Editing a nanobody against the pilus assembly protein PilZ

Target, PilZ from Betaproteobacteria (possibly a single domain): MSGNILKVGFSNKNELAKAYIKQFKNGGIFVLDNHTLELGDEVFLIISLPEGNEPLAISGKVFWVSPSSAVGYRAGIGVQFNADRAGQDARSRIEVMLGGLLQNNMLEYYTF

Starting nanobody: EVQLVESGGGLVQAGGSLRLSCVASGIAVSGRSLAWYRQPPGNERDWVATIGGSKTLYADSVKGRFTVSRDNAKNTLYLQMNSLEPEDTATYYCWDAKHDIWGQGTLVTVSS

Predicted structure:
């Protein structure tokens, strides 16, 4: 594998919930830093979930960019999962794991 | 506090053009991703376009007909819609993923 491989891990469900982007069509995850990536860049995500032994390995596309500092946000990118089987399985597993945290809309997404 | 206000909607004949505006306050539009969505009558909101950095991604259904731009001095995001079709009839929203904030929407009706 070459190109843009992004590894991200979450120690608990709340951290996962803050990074998960439910509004992306296929689901997505916010990954801090990576400021050389642009909208449309293809990436391969390796995601360590809080309750899993095996990381998720999925293809995605940069769908959101959030620059740093001048506006008070920590820099990062939002990666939309591809609409393939791995992406669909990852979306389903994450949304099941988060459950009510997705509907507790008092959460402020801190990573965008 | 963060607010997004859409405007520019109206009734237009098929083949016509409209430009929608999304005026932001409480966040800067410069350099960050923002998105346009639309909700056809009786349907779910559909993604239209996302701008970020120097690039913009478009839904296949609007590619070549819609263009997103921004005016940083006016803190405003625009959606230029050309070659409008009756299927483009919808309430159009702009969206900021960080705050999960939607505007009130602006209605576009395309008559045949």
């Amino acid at each position: 594998m070459s190109g843009n491989i992004l590894k991200v891990g979450f120690s608990n469900k709340n951290e996962l919930a803050k990074a998960y982007i439910k509004q992306f069509k296929n689901g997505g995850i916010f990954v801090l830093d990576n400021h050389t990536l642009e909208l449309g860049d293809e990436v391969f995500l390796i995601i360590s979930l809080p309750e899993g032994n095996e990381p998720l390995a999925i293809s995605g596309k940069v769908f959101w960019v959030s620059p740093s500092s001048a506006v008070g946000y920590r820099a990062g990118i939002g990666v939309q999962f591809n609409a393939d089987r791995a992406g669909q399985d990852a979306r389903s597993r994450i949304e099941v794991m988060l459950g009510g945290l997705l509907q507790n809309n008092m959460l402020e997404y801190y990573t965008f | 506090e963060v607010q997004l206000v859409e405007s520019g909607g109206g009734l237009v004949q098929a083949g016509g053009s409209l430009r929608l505006s999304c005026v932001a306050s409480g966040i800067a539009v410069s350099g960050r991703s923002l998105a346009w969505y639309r909700q056809p009558p009786g349907n779910e909101r559909d993604w239209v376009a996302t701008i970020g950095g120097s690039k913009t991604l478009y839904a296949d259904s609007v590619k070549g007909r819609f263009t997103v731009s921004r005016d940083n001095a006016k803190n405003t995001l625009y959606l230029q819609m050309n070659s409008l079709e009756p299927e483009d009839t919808a309430t159009y929203y702009c969206w900021d993923a960080k705050h999960d904030i939607w505007g009130q929407g602006t209605l576009v009706t395309v008559s045949s």

The site comprised target strand residues Gly40, Asp41 and Val62 to Val65, with nearby loop residues including Gln23, Glu38, Leu39 and Phe112. Numbering is sequential along each chain and follows no antibody scheme. All structures and binding effects described here were predicted by computation, not measured. Each mutant was built on, and compared with, the best design so far, called the working design.

1. Ala35→Tyr, in CDR1, came out ahead in the prediction and was kept. Alanine had touched only target Trp64, whereas tyrosine lay against Phe63 as well and hydrogen-bonded to its backbone. A ring with a polar tip plausibly suited this aromatic stretch of strand, although the pose shifted and binder Ser33 lost its backbone-to-backbone bond with target Val65.

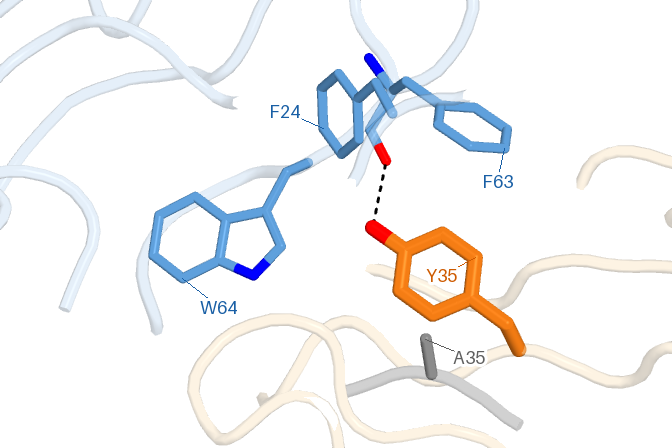
Ala35→Tyr beside target Phe24, Phe63 and Trp64, with the old side chain gray, the new one orange and target residues blue. Only one of the repeated predictions is pictured each time, with dashes for its possible hydrogen bonds; the text goes by what most predictions agree on, which may be fewer bonds.

2. Ser33→Phe in CDR1, with Lys98→Met in CDR3, was computed to be very unfavorable. Serine had rested on target Trp64 and hydrogen-bonded to the Val65 backbone, while lysine had touched Phe112. The mutant had no reliable pose, and neither edit could be singled out.

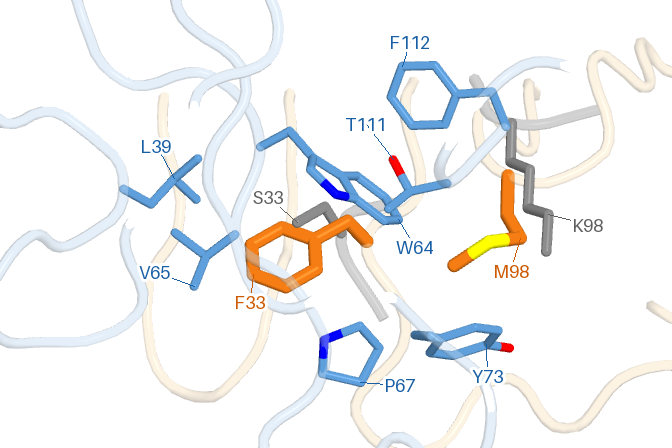
Ser33→Phe and Lys98→Met near target Trp64, Val65 and Phe112.

3. With Thr50→Trp, in CDR2, the modelled interaction got much weaker. Threonine had sat against target Leu39, perhaps leaving too little room for an indole ring, and no dependable binding position emerged.

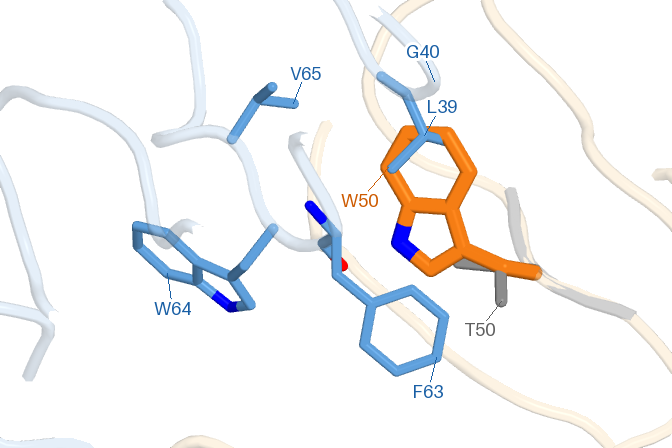
Thr50→Trp, overlaid on the earlier pose, near target Leu39, Phe63 and Trp64.

4. Ser33→Thr, paired with Lys55→Phe in CDR2, fell far behind in the prediction, with no trustworthy pose. Lysine had lain along target Glu38 and Leu39, forming a salt bridge with Glu38 that phenylalanine could not make. Threonine kept a hydroxyl but added a branch beside Trp64 and Val65, so either edit could have been responsible.

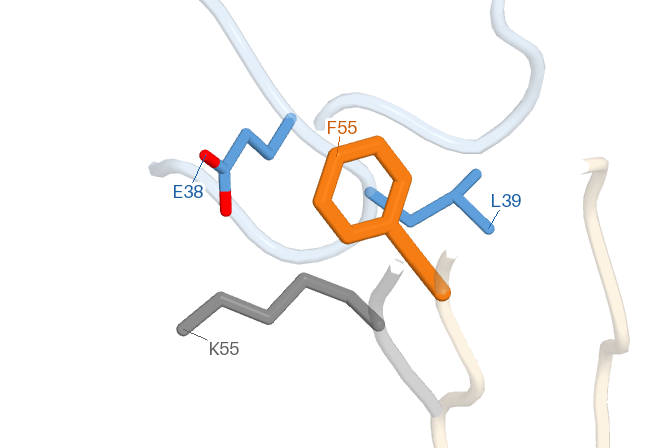
Lys55→Phe beside target Glu38 and Leu39.

5. Lys55→Arg, with Ala97→Asp in CDR3, was computed to be strongly unfavorable. The complex was too uncertain to show whether the salt bridge to target Glu38, or alanine's backbone hydrogen bond to Gln23, survived. Arginine conserved the charge, making the new carboxylate the likelier liability.

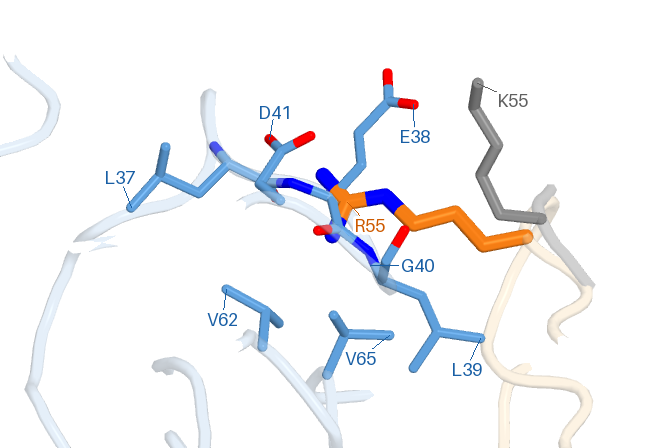
Lys55→Arg, overlaid on the earlier pose, near target Glu38, Leu39 and Asp41.

6. Lys55→Arg with Lys98→Val made the modelled interaction stronger, and this became the working design. Arginine kept the salt bridge to target Glu38, added one to Asp41 and hydrogen-bonded to the Leu39 backbone, as its broad guanidinium group allows. Valine extended lysine's Phe112 contact to Trp64 and Leu107, with a backbone bond to Asn105. Binder Ser54 also gained a hydrogen bond to target Glu38. Both edits may have contributed, and arginine's acceptance here pointed further to Asp97 in mutant 5.

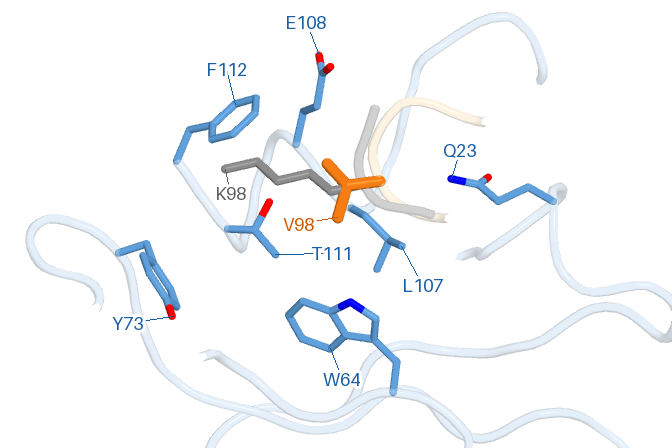
Lys98→Val among target Trp64, Leu107 and Phe112.

7. For Ser33→Ile with Tyr35→Asp, the prediction was much less favorable and gave no credible pose. The pair removed the hydroxyls that probably bonded to the backbones of target Val65 and Phe63, and replaced a ring on Phe63 with a charge. Their costs could not be separated.

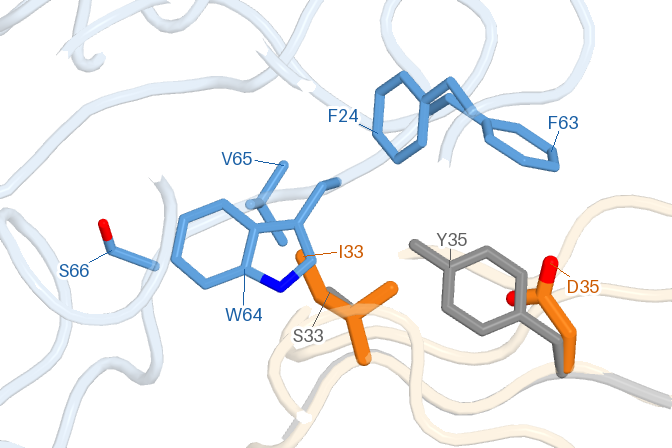
Ser33→Ile and Tyr35→Asp, overlaid on the earlier pose, near target Phe63, Trp64 and Val65.

8. Val98→Phe left the modelled interaction essentially unchanged and was not adopted. The ring kept target Phe112 and reached Thr111, but gave up Trp64, Leu107 and the Asn105 bond, while binder Tyr35 regained Trp64. The exchanges apparently balanced.

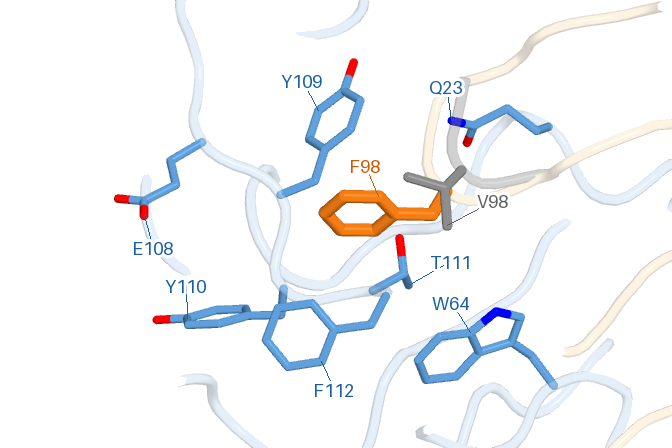
Val98→Phe near target Trp64, Thr111 and Phe112.

9. Ser33→Met came out far behind in the prediction. Methionine still touched target Trp64 and reached Leu39, but serine's hydrogen bond to the Val65 backbone was gone, as were binder bonds to Glu38 and Gln23. Added contacts, including a salt bridge from binder Glu44 to target Lys25, did not compensate.

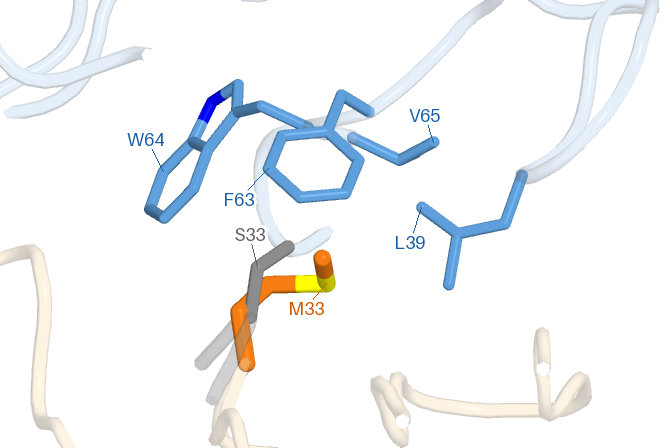
Ser33→Met beside target Leu39, Trp64 and Val65.

10. The modelled interaction weakened sharply with Tyr35→Val. Tyrosine had both packed against target Phe63 and bonded to its backbone, whereas valine made no lasting contact and the pose moved. It was presumably too short to reach the strand.

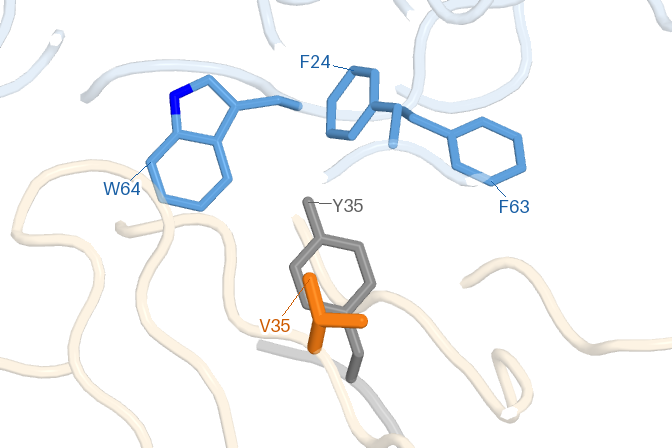
Tyr35→Val near target Phe24, Phe63 and Trp64.

11. Ser33→Ala was computed to be highly unfavorable, leaving the nanobody's placement uncertain. Because this edit removed only a hydroxyl, crowding was an unlikely cause. Together with mutant 9, it suggested that serine's hydrogen bond to the target Val65 backbone was important.

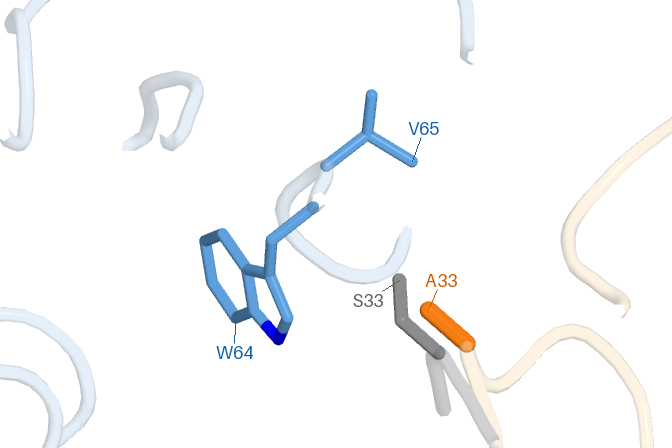
Ser33→Ala beside target Trp64 and Val65.

12. Gly31→Glu in CDR1, combined with Val98→Phe, landed far behind in the prediction. Glycine had grazed target Pro67, and glutamate only brushed Pro67 and Ser69. Phenylalanine lay against target Tyr73, Thr111 and Phe112, and binder Ala97 lost its bond to Gln23. Since Val98→Phe alone had been neutral, Glu31 was implicated, although its sparse contacts did not explain why.

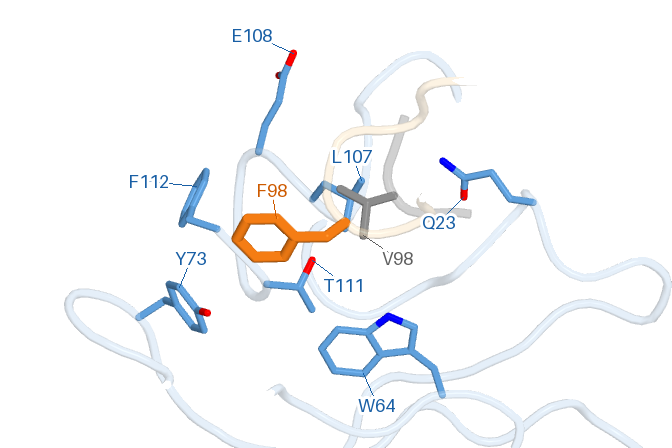
Val98→Phe near target Tyr73, Thr111 and Phe112.

13. Ala97→Met with Val98→Pro was computed to be favorable, and both were carried forward. Methionine retained alanine's backbone bond to target Gln23 and added packing against Ile21, Gln23, Phe24, Trp64 and Thr111, a largely nonpolar patch suited to a flexible, greasy side chain. Proline kept Trp64 and Phe112, exchanging Leu107 and Asn105 for Thr111 and a backbone bond to Gln23, and may have stiffened CDR3. Binder Arg55 lost its salt bridge to target Glu38, while binder Ser54 gained a backbone bond there. Neither edit was tested alone.

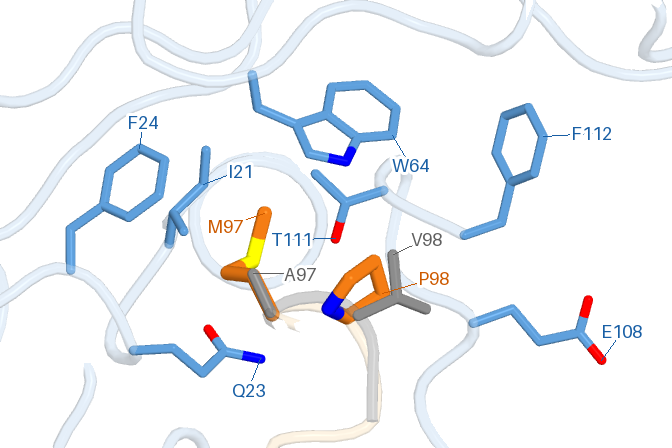
Ala97→Met and Val98→Pro among target Ile21, Gln23, Phe24, Trp64 and Phe112.

14. Tyr35→Lys made the modelled interaction far weaker, and no convincing complex formed. Lysine could donate a hydrogen bond, but it lacked the ring that had rested on target Phe63 and probably brought a charge into nonpolar surroundings.

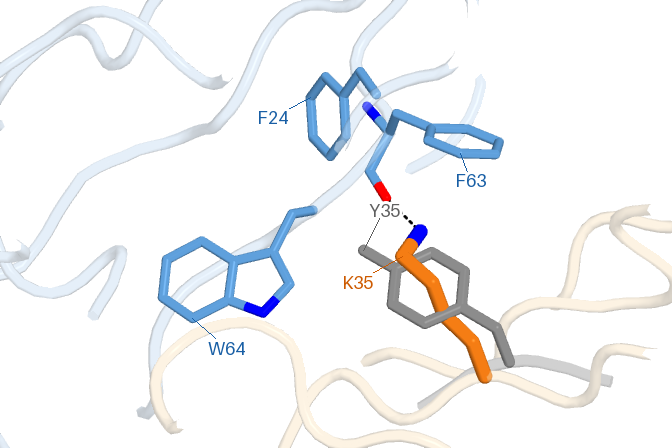
Tyr35→Lys near target Phe24, Phe63 and Trp64.

15. Gly53→Trp and Arg55→His, both in CDR2, together came out far behind in the prediction. Where glycine had skimmed target Glu38 and Val65, tryptophan spread across Trp64 to Pro67, Ala70 and Tyr73. Histidine, however, scarcely reached Glu38 and Leu39, losing arginine's Asp41 salt bridge and Leu39 backbone bond. Binder Ser33, Ser54 and Pro98 also lost hydrogen bonds. The broader packing apparently could not replace these polar contacts.

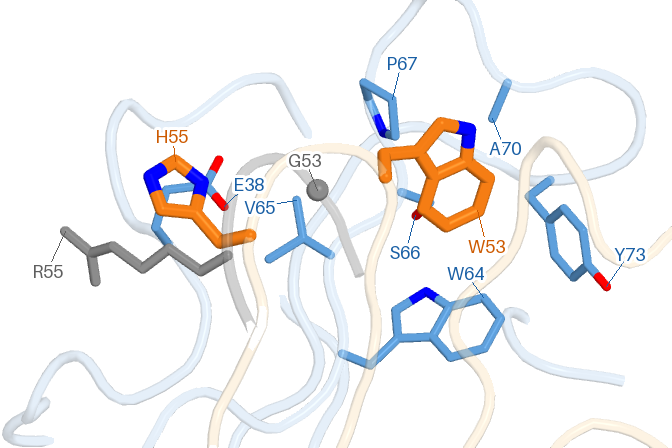
Gly53→Trp and Arg55→His near target Glu38, Trp64, Pro67 and Tyr73.

16. Gly31→Arg with Ser33→Arg was computed to be markedly unfavorable, and the pose became unreliable. Glycine had been only lightly in contact with target Pro67 and Ser68. Losing serine's bond to Val65 might have been enough, but the pairing left this open.

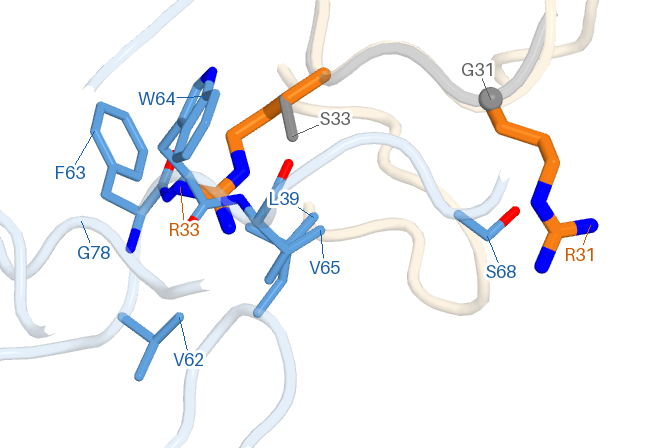
Gly31→Arg and Ser33→Arg, overlaid on the earlier pose, near target Trp64, Val65 and Ser68.

17. With Tyr35→Phe, the modelled interaction got weaker. The ring packed against target Phe24, Phe63 and Trp64 but could not hydrogen-bond to the Phe63 backbone. The pose shifted, and binder Ser54 and Met97 lost backbone bonds to target Glu38 and Gln23. The setback was smaller than with valine or lysine, suggesting that both ring and hydroxyl contributed.

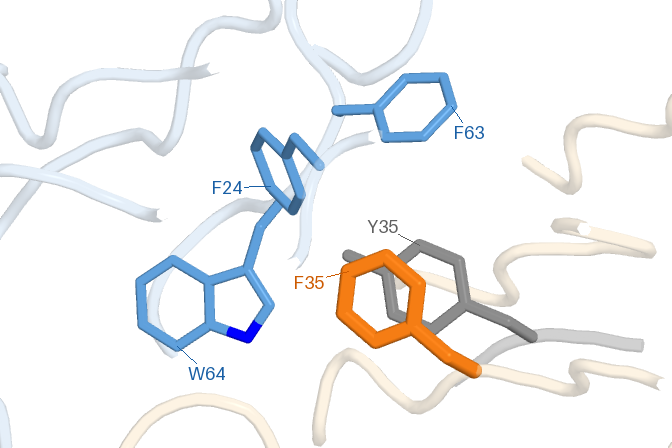
Tyr35→Phe among target Phe24, Phe63 and Trp64.

18. Ser54→Phe, in CDR2, came out behind in the prediction. Serine had hydrogen-bonded to target Glu38 through both side chain and backbone, whereas phenylalanine made only glancing contact, and binder Pro98 lost its bond to target Gln23. A nonpolar ring seemed a poor partner for this acidic residue.

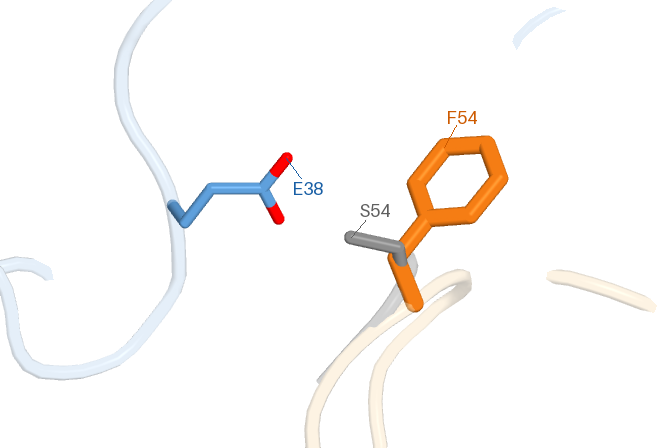
Ser54→Phe beside target Glu38.

Mutant 13 was the best design overall, with a confidently modelled interface and a prediction far ahead of the starting nanobody's. Its net edits were Ala35→Tyr, Lys55→Arg, Ala97→Met and Lys98→Pro.

Final sequence: EVQLVESGGGLVQAGGSLRLSCVASGIAVSGRSLYWYRQPPGNERDWVATIGGSRTLYADSVKGRFTVSRDNAKNTLYLQMNSLEPEDTATYYCWDMPHDIWGQGTLVTVSS

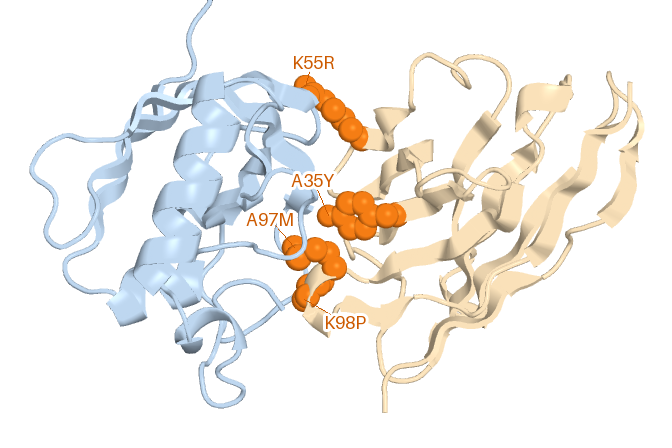
The whole final complex, with the target pale blue, the binder pale orange and side chains that differ from the start as orange spheres.

The predictions favored a binder that packed against target Phe63 and Trp64 while hydrogen-bonding to the backbone of that strand. This called for a small hydroxyl side chain, serine, at binder position 33, and a hydroxyl-bearing ring, tyrosine, at 35. Facing target Glu38, Leu39 and Asp41, the preferred residues were polar Ser54 and positively charged Arg55, with compact Thr50 alongside. In CDR3, nonpolar Met97 and Pro98 were favored as a pair, covering target Phe24, Trp64 and Phe112 while their backbones bonded to Gln23. Framework Trp47, along with Leu57, Trp95 and Asp100, completed the binder's interface but went untested.

The predictions argued against replacing Ser33 or Tyr35, against bulky rings at binder positions 50 and 54 and, less directly, against acidic residues at 31 and 97 or losing the positive charge at 55. Extra packing was generally not favored when it cost hydrogen bonds to the target.